The starting design is a 93-residue minibinder that lays its β-strands and adjoining loops across a patch of strands, loops and helices on its target, a T6SS immunity protein Tdi1 C-terminal domain-containing protein from Saccharopolyspora.

Target sequence: MFEQFLDAYRLTATDGGQEVLDSVHPVLAPLFSQLGGSTFDDGLYRVHTPASAAVIDGFVVDAFPELDGRVACFGFDWLGQQWAIDTGSGSPGDPHVLLINPNTAEVSPFPIAFSRFHDEVFVDIKDLGERHLGEWAAEYPGQLPLAFDECVGNRIPIFAGGADSFENMSKQDVRVLWGTHSQILAQLR

Starting design: MKLSEDQRKAIEEAFRKIGKEEIKKSEKLRLEAVSEDGETLTLDAKRHRLFSLGGGYIQPIELTDVETGESLDAFAILDEDDDFTFHHDLASN

In silico complex, binder last:
């Protein structure tokens, strides 16, 4: 399930427990049990813990009420974008994947089963993310590695008219980014 | 609709033969994918807008078999040079 992913991504830190709770979706149990709280490539990708996922799921539903009862986040990238399962898509035992962007307010479908996502799709995403993070880090040196709860998100969300530029980005707590941007998005409804 | 690995590769090759300018402009494309065993699929590819990945894009693609009307959800992952990988859910094996 994760062999090709682990060959492609470099584990750089482990923060928090890899405990599986009864409240997590069963398809996520192997990921959280094996890799929960892991940081890859200095913050390019983080695997949630059950606790951190539960907090972010709340903000995601606040921002996108149509996802209530359907979404469970499992990981996030250096921009604070959330990778999640959509339990209303694919098969009940192996749902499809979403990418949920707090900066653009986009919910992007990845119609592939979760059990195949990391090894077959996410390995092809690494070079894109690594290049983008590398460009930011070259312009703003001394900011890596990102702590588990850190991301680099827009100061002013793109969906609210913020510029798509490095000047409009800052390192911040992922929960602060999501909490702030979800409130702004809810107000614009 | 179910695609063999051979048919998936043929679809990817068919997308590559279309020029980059046409891929970016056209919302709908007609594709012929010829598998290694000579089986031909005629597909309508409806491409949706690009979504940002940060450093690249995802493009959802609905494939429809012209003969049967059956459809399959797929997607492409594109880099800044418009090189891409093609993905779909393998609904059956």
């Amino acid at each position: 399930m994760f062999e090709q992913f682990l060959d492609a991504y470099r584990l750089t830190a482990t923060d928090g427990g890899q405990e599986v709770l009864d409240s997590v979706h069963p398809v996520l149990a192997p990921l959280f049990s094996q890799l929960g709280g892991s940081t890859f490539d200095d913050g390019l990708y983080r695997v949630h813990t059950p606790a951190s996922a539960a907090v972010i799921d709340g903000f995601v539903v606040d921002a996108f009420p149509e996802l209530d009862g359907r979404v469970a986040c499992f990981g996030f990238d250096w921009l604070g974008q959330q990778w999640a399962i959509d339990t209303g898509s694919g098969s009940p035992g192996d749902p499809h994947v979403l990418l949920i962007n707090p900066n653009t307010a986009e919910v992007s479908p990845f119609p592939i089963a979760f059990s195949r996502f990391h090894d077959e799709v996410f390995v092809d995403i690494k070079d894109l993310g690594e290049r983008h993070l590398g460009e930011w880090a070259a312009e703003y040196p001394g900011q890596l590695p990102l702590a588990f709860d850190e991301c680099v998100g827009n100061r002013i969300p793109i969906f609210a008219g913020g510029a798509d530029s490095f000047e409009n980005m800052s390192k911040q707590d992922v929960r602060v980014l999501w909490g702030t941007h979800s409130q702004i998005l809810a107000q614009l409804r | 609709m179910k695609l063999s690995e051979d048919q998936r590769k043929a679809i990817e090759e068919a997308f590559r033969k279309i020029g980059k300018e046409e891929i970016k402009k056209s919302e709908k494309l007609r594709l012929e994918a010829v598998s290694e065993d000579g089986e031909t699929l005629t597909l309508d590819a409806k491409r949706h807008r690009l979504f940002s990945l940060g450093g690249g894009y995802i493009q959802p693609i609905e494939l429809t078999d012209v003969e049967t009307g059956e459809s399959l959800d797929a997607f492409a992952i594109l880099d800044e040079d418009d090189d891409f990988t093609f993905h779909h859910d393998l609904a059956s094996n």

At the centre of the interface, binder residues L53, I58 and F75 gather around the target's F110. On one flank, the binder's F51 lies against target E106 and S108, while its R49 forms a salt bridge with E106. On the other, binder H87 and D89 hydrogen-bond to target D124 and H96, respectively.

All structures and binding effects here are computed rather than measured. Each candidate is made from, and compared with, the best design so far, called the working design.

## Candidate 1: L53T, I58V

Both substitutions shorten binder strand residues that touch the target's F110; L53 also makes a backbone hydrogen bond to target Q81. Relative to the working design, predicted binding deteriorates sharply. No reliable pose emerges, and the pair is dropped. Small, polar threonine may cover the aromatic ring poorly, though its effect cannot be separated from the valine's.

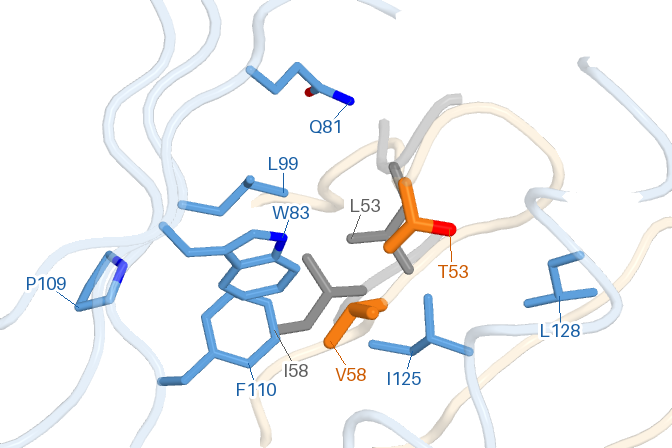
L53T and I58V near target W83, F110 and I125, with old side chains in gray, new ones in orange and target residues in blue. Only one of the repeated predictions is pictured each time, with dashes for its possible hydrogen bonds; the text counts only contacts that most of the models share.

## Candidate 2: I18V, S52K, F84I

The binder's strand residue S52 grazes target Q81, L99 and E106, while I18, in a helix, and F84, in a strand, make no lasting contact. When evaluated, these substitutions hurt predicted binding, and none is kept.

K52 forms a salt bridge with target D164, and L53 reaches target I125 and L128, but the backbone hydrogen bonds from L53 to target Q81 and G55 to target H132 disappear. The new charge pair may not repay that disturbance.

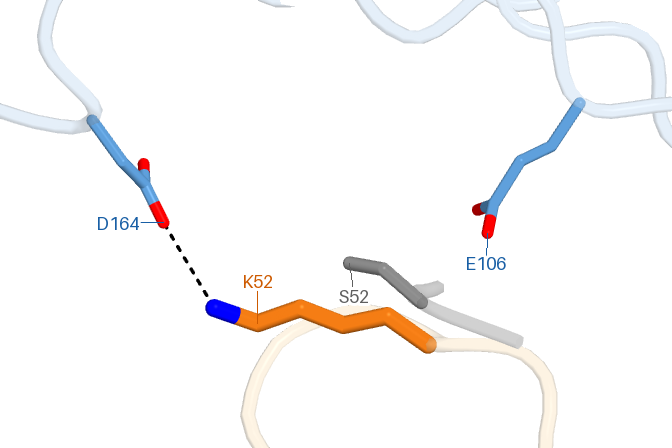
S52K with target E106 and D164.

## Candidate 3: L53F, G55N, T85V

Binder L53 rests on target F110, the loop residue G55 makes a backbone hydrogen bond to target H132, and the strand residue T85 touches target D124. The computational screen predicts that the three substitutions weaken binding, so they are set aside.

F53 meets target W83, L99, I125 and L128, N55 hydrogen-bonds to target L128 and E135, and V85 loses contact. The binder also shifts, breaking its R49 salt bridge and parting F75 from target P111. Accommodating larger side chains at one spot probably costs fit elsewhere.

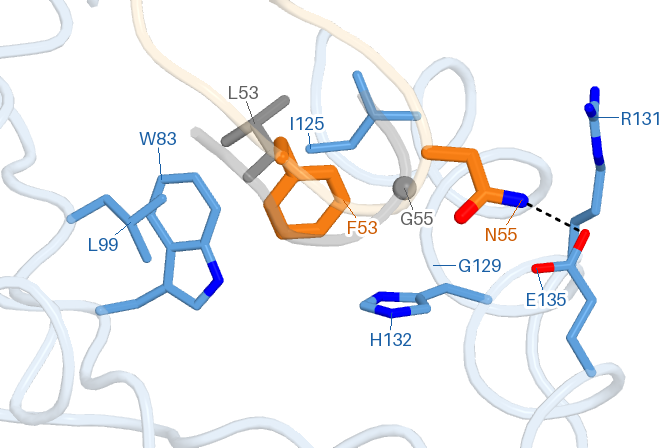
L53F and G55N with target W83, L99, I125, H132 and E135.

## Candidate 4: F75K, L78V, D89L

On the binder's strands, F75 nestles among target F110, P111, I112 and V121, L78 brushes target L128, and D89 contacts target H96 and I112. This variant is expected to bind far more weakly than the working design. It cannot be placed with confidence and is discarded. A charge in a nonpolar hollow is a likely cause, although leucine at 89 also cannot make the aspartate's hydrogen bond.

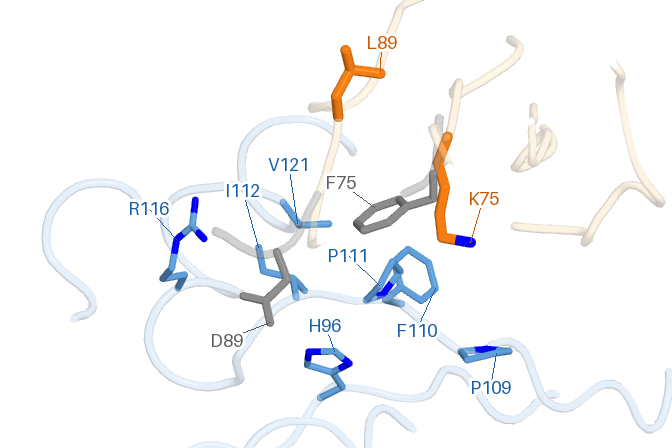
F75K and D89L with target H96, F110, P111, I112 and V121.

## Candidate 5: L53Q, H87K

Binder L53 covers target F110, while H87, on another strand, lies against target V121 and hydrogen-bonds to D124. Once both are replaced, the modelled interaction is severely undermined. No dependable pose remains, and the working design stands. Glutamine's amide may be ill suited to the nonpolar centre, and a flexible lysine may not reproduce the histidine ring's packing.

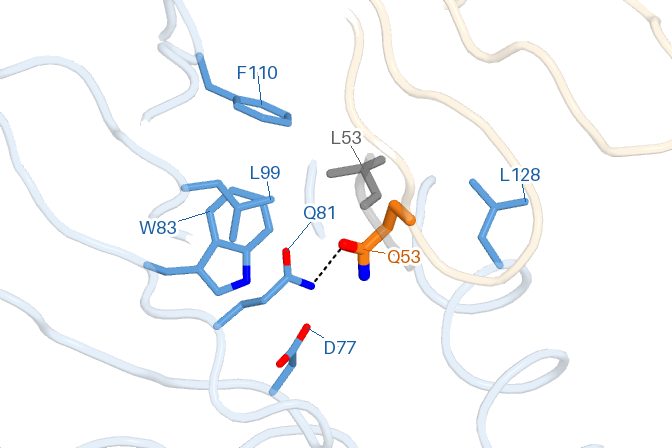
L53Q with target Q81, W83, L99, F110 and L128.

## Candidate 6: S52Y, G55N

These substitutions enlarge binder S52, which skims target Q81, L99 and E106, and G55, which bonds through the backbone to target H132. Predicted binding falls far below that of the working design. The candidate has no clear docking position and is dropped. Crowding by tyrosine is plausible, since candidate 3 still docks with N55, but the accompanying substitutions differ.

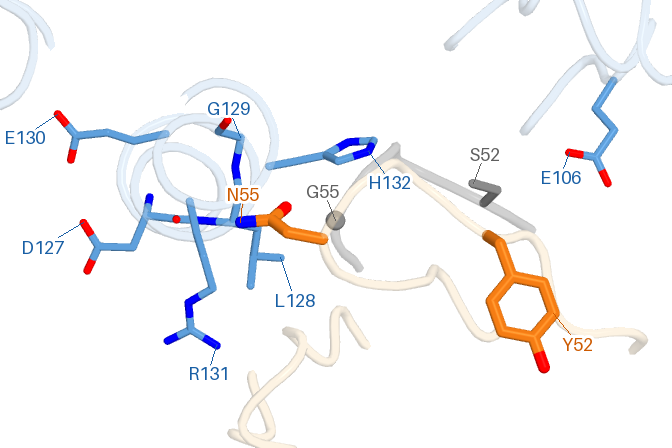
G55N and S52Y, laid onto the earlier design's pose, with target E106, L128 and H132.

## Candidate 7: E80L, L90N

Two binder loop residues change: E80, near the like-charged target E135, and L90, which leans on target R116. On evaluation, the pair neither helps nor hurts predicted binding appreciably, and it is not adopted.

L80 only brushes target R131, as N90 does R116. Binder D89 gains a hydrogen bond to the backbone of target A113 but stops packing against H96. Small gains and losses at the rim may cancel.

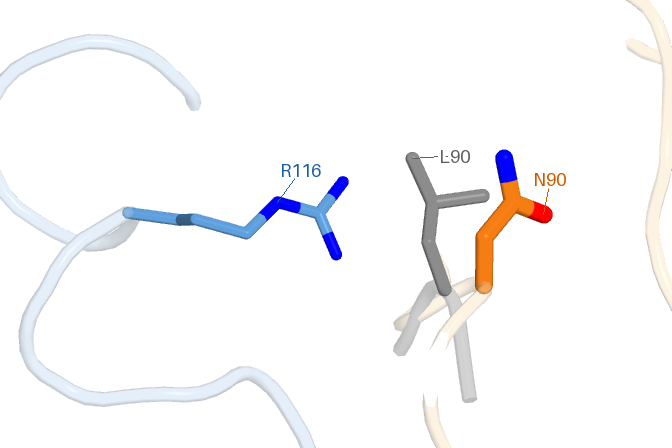
L90N beside target R116.

## Candidate 8: P60R, A74K, L90G

In the binder's strands, P60 sits against target P109 and A74 lightly touches target P111; in the loop, L90 meets target R116. The screen predicts much weaker binding. With no credible pose, the candidate is rejected. Two long, charged side chains may fit poorly against the target's prolines, though the glycine could also contribute.

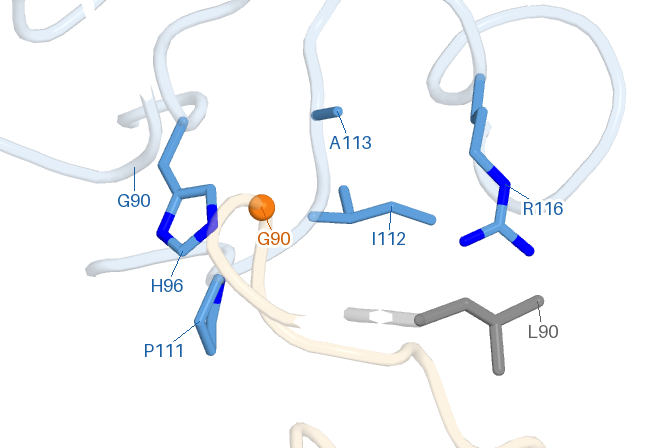
Binder L90G, laid onto the earlier design's pose, with target H96, A113 and R116.

## Candidate 9: R49A, F51L, G54V

Binder R49 pairs with target E106, F51 spans target E106 and S108, and the loop residue G54 lies just within reach of target L79, Q81, L128, G129 and H132. Far weaker binding is expected of this variant. It finds no settled placement and is not kept. Losing both the salt bridge and the ring may loosen this flank, while valine may crowd the loop.

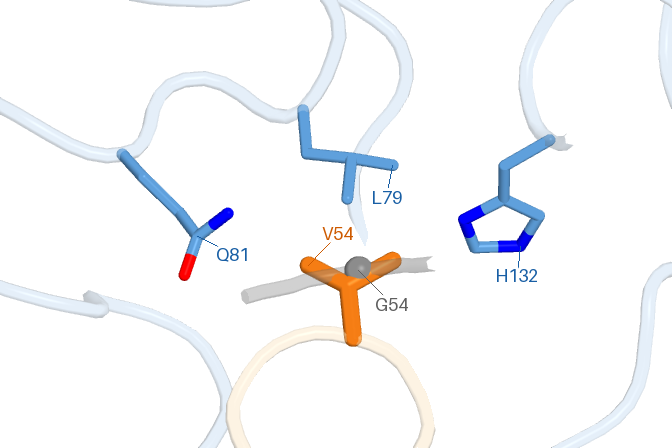
G54V with target L79, Q81 and H132.

## Candidate 10: G55S, I58V, L90E

Binder G55 has its backbone bond to target H132, I58 touches target F110, and L90 rests on target R116. With these substitutions made, the predicted interaction is strengthened, and all three enter the working design.

S55 hydrogen-bonds to the backbone of target L128, V58 keeps its contact with F110, and E90 only grazes R116. Binder L53 gives up its bond to target Q81 and settles against W83, I125 and L128. Serine may help seat that leucine without displacing the binder. Similar contacts appear in candidates 2 and 3, however, so they are not sufficient, and no single substitution can take the credit.

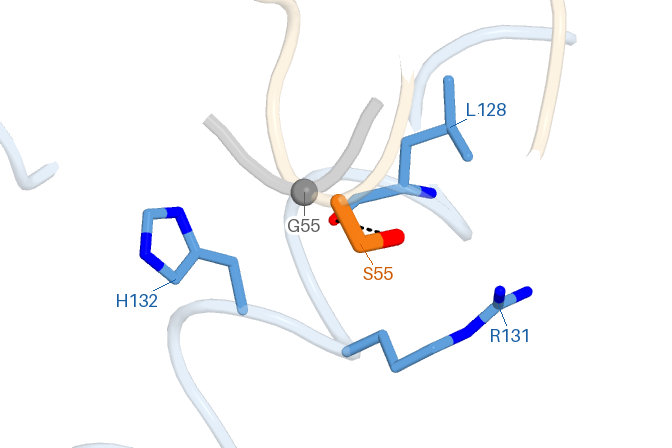
G55S with target L128, R131 and H132.

## Candidate 11: F51L, L53N, F75M

Binder F51 now covers target E106, S108 and P109, L53 sits among target W83, F110, I125 and L128, and F75 remains against target F110, P111, I112 and V121. Compared with the new working design, computed binding deteriorates greatly. No trustworthy pose results, and the substitutions are dropped. Removing two rings and making the leucine polar probably strips away too much nonpolar packing.

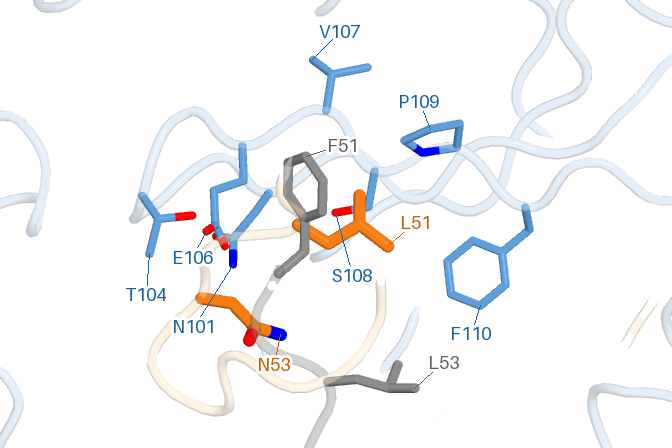
L53N and F51L, laid onto the earlier design's pose, with target E106, S108, P109 and F110.

## Candidate 12: F51L, S55G, V58L

This candidate replaces the binder's ring over target E106, S108 and P109, reverts the serine bonded to target L128, and lengthens the valine on target F110. Evaluated together, the substitutions badly hurt predicted binding. The pose becomes uncertain, and none is retained. Every candidate with F51L has lost its pose, suggesting that leucine is a poor stand-in for the flat ring, but it is never tested alone.

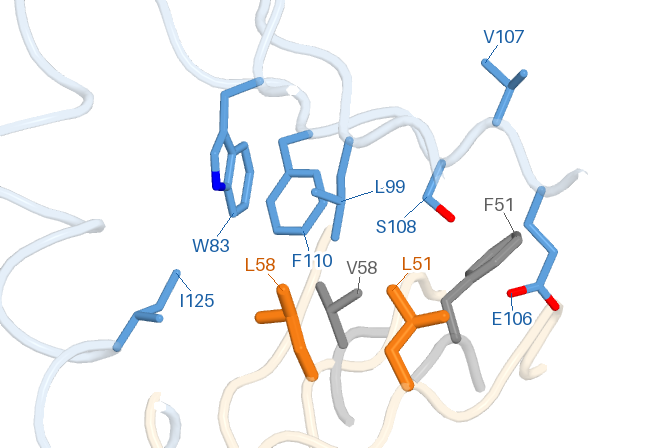
F51L and V58L with target E106, S108, F110 and I125.

## Candidate 13: A74E, D79E, H87Y

On the binder's strands, A74 grazes target P111, D79 grazes target L128 and R131, and H87 engages target V121 and D124. The screen predicts a large loss of binding, so the working design is unchanged.

Y87 keeps the histidine's partners and adds target I112, while neither glutamate holds a contact. The binder shifts: its H48 meets target S108 and P109, but F51 leaves E106 and S108, and L53 leaves target W83. These distant losses probably outweigh the local gain.

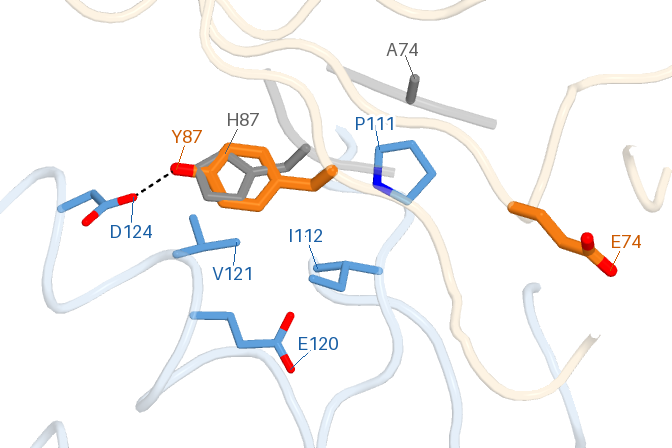
H87Y and A74E with target P111, I112, V121 and D124.

## Candidate 14: R49A, F51E

The binder's loop residue R49 bridges to target E106, and its strand residue F51 lies over target E106, S108 and P109. This variant is expected to bind more weakly than the working design and is set aside.

A49 makes no stable contact. E51 still lies along E106 and S108 and hydrogen-bonds to the latter, but no longer reaches P109. Removing a positive charge and adding a negative one beside the acidic E106 likely costs more than that bond returns.

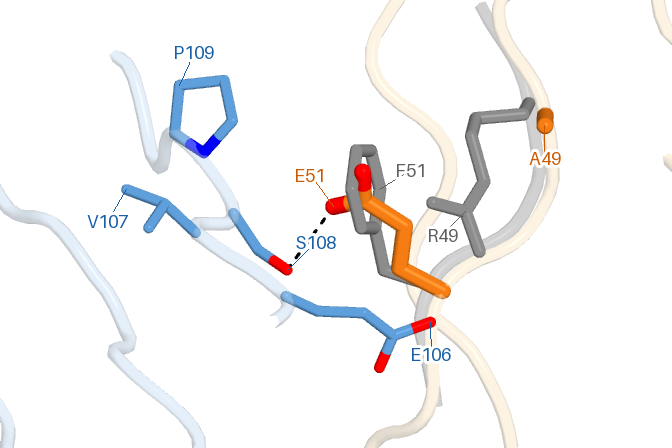
F51E and R49A with target E106, V107, S108 and P109.

## Candidate 15: A74G, L78I

Both residues lie on the binder strand carrying F75, with A74 just touching target P111 and L78 just touching target L128. Once they are replaced, the modelled interaction is strengthened, and both substitutions are carried forward.

G74 still skims P111, and I78 has no persistent contact. Elsewhere, binder E80 comes to rest on target R131, and binder H88 gains a backbone hydrogen bond to target R116. The substituted residues' own contacts do not explain the gain; a subtle adjustment of the sheet may.

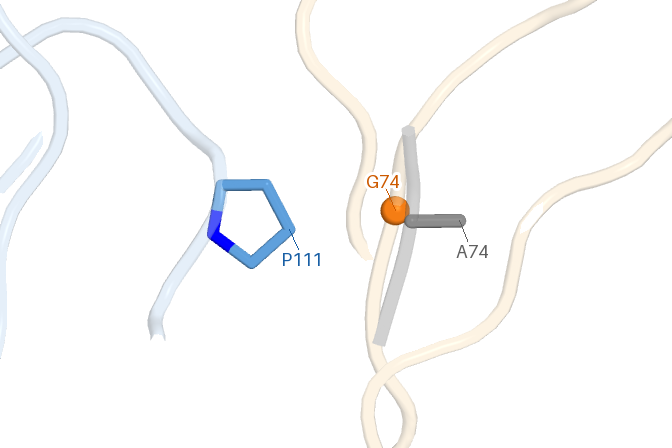
A74G beside target P111.

## The resulting design and what the target favors

Candidate 15 is the best design overall. It carries G55S, I58V, A74G, L78I and L90E, has a confidently modelled interface, and is predicted to bind far better than the starting design.

Final design: MKLSEDQRKAIEEAFRKIGKEEIKKSEKLRLEAVSEDGETLTLDAKRHRLFSLGSGYVQPIELTDVETGESLDGFAIIDEDDDFTFHHDEASN

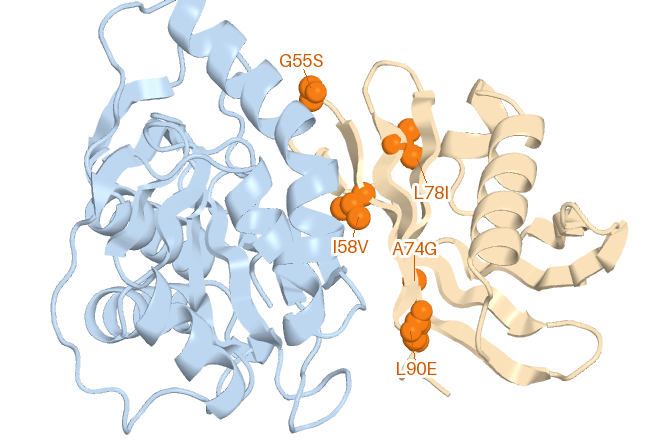
The whole final complex, with the target in pale blue, the binder in pale orange and side chains that differ from the start as orange spheres.

Because the substitutions come in groups, preferences at single positions are inferences. The predictions favor a nonpolar centre around target F110: leucine at binder position 53, also reaching W83, I125 and L128; a β-branched residue such as valine at 58; and phenylalanine at 75, also reaching P111, I112 and V121. Binder P60 and I77 extend this surface against target P109 and I125.

On the flanks, they favor arginine at binder position 49 opposite target E106, a flat aromatic ring at 51 along target E106 to P109, and a small residue such as serine at 55, bonded to the backbone of target L128. Histidine at 87 and aspartate at 89 supply hydrogen bonds to target D124 and H96. In the final design, binder D89 and E80 also form salt bridges with target R116 and R131, respectively. Binder positions 74, 78 and 90 make little direct contact and accept glycine, isoleucine and glutamate.

The predictions disfavor polar or charged residues at binder positions 53 and 75, loss of the R49 and F51 pair, and long charged side chains at 60 or 74. They also disfavor bulky replacements at 52 through 55 or at 87, which accompany a lost pose or new contacts made at the expense of established ones.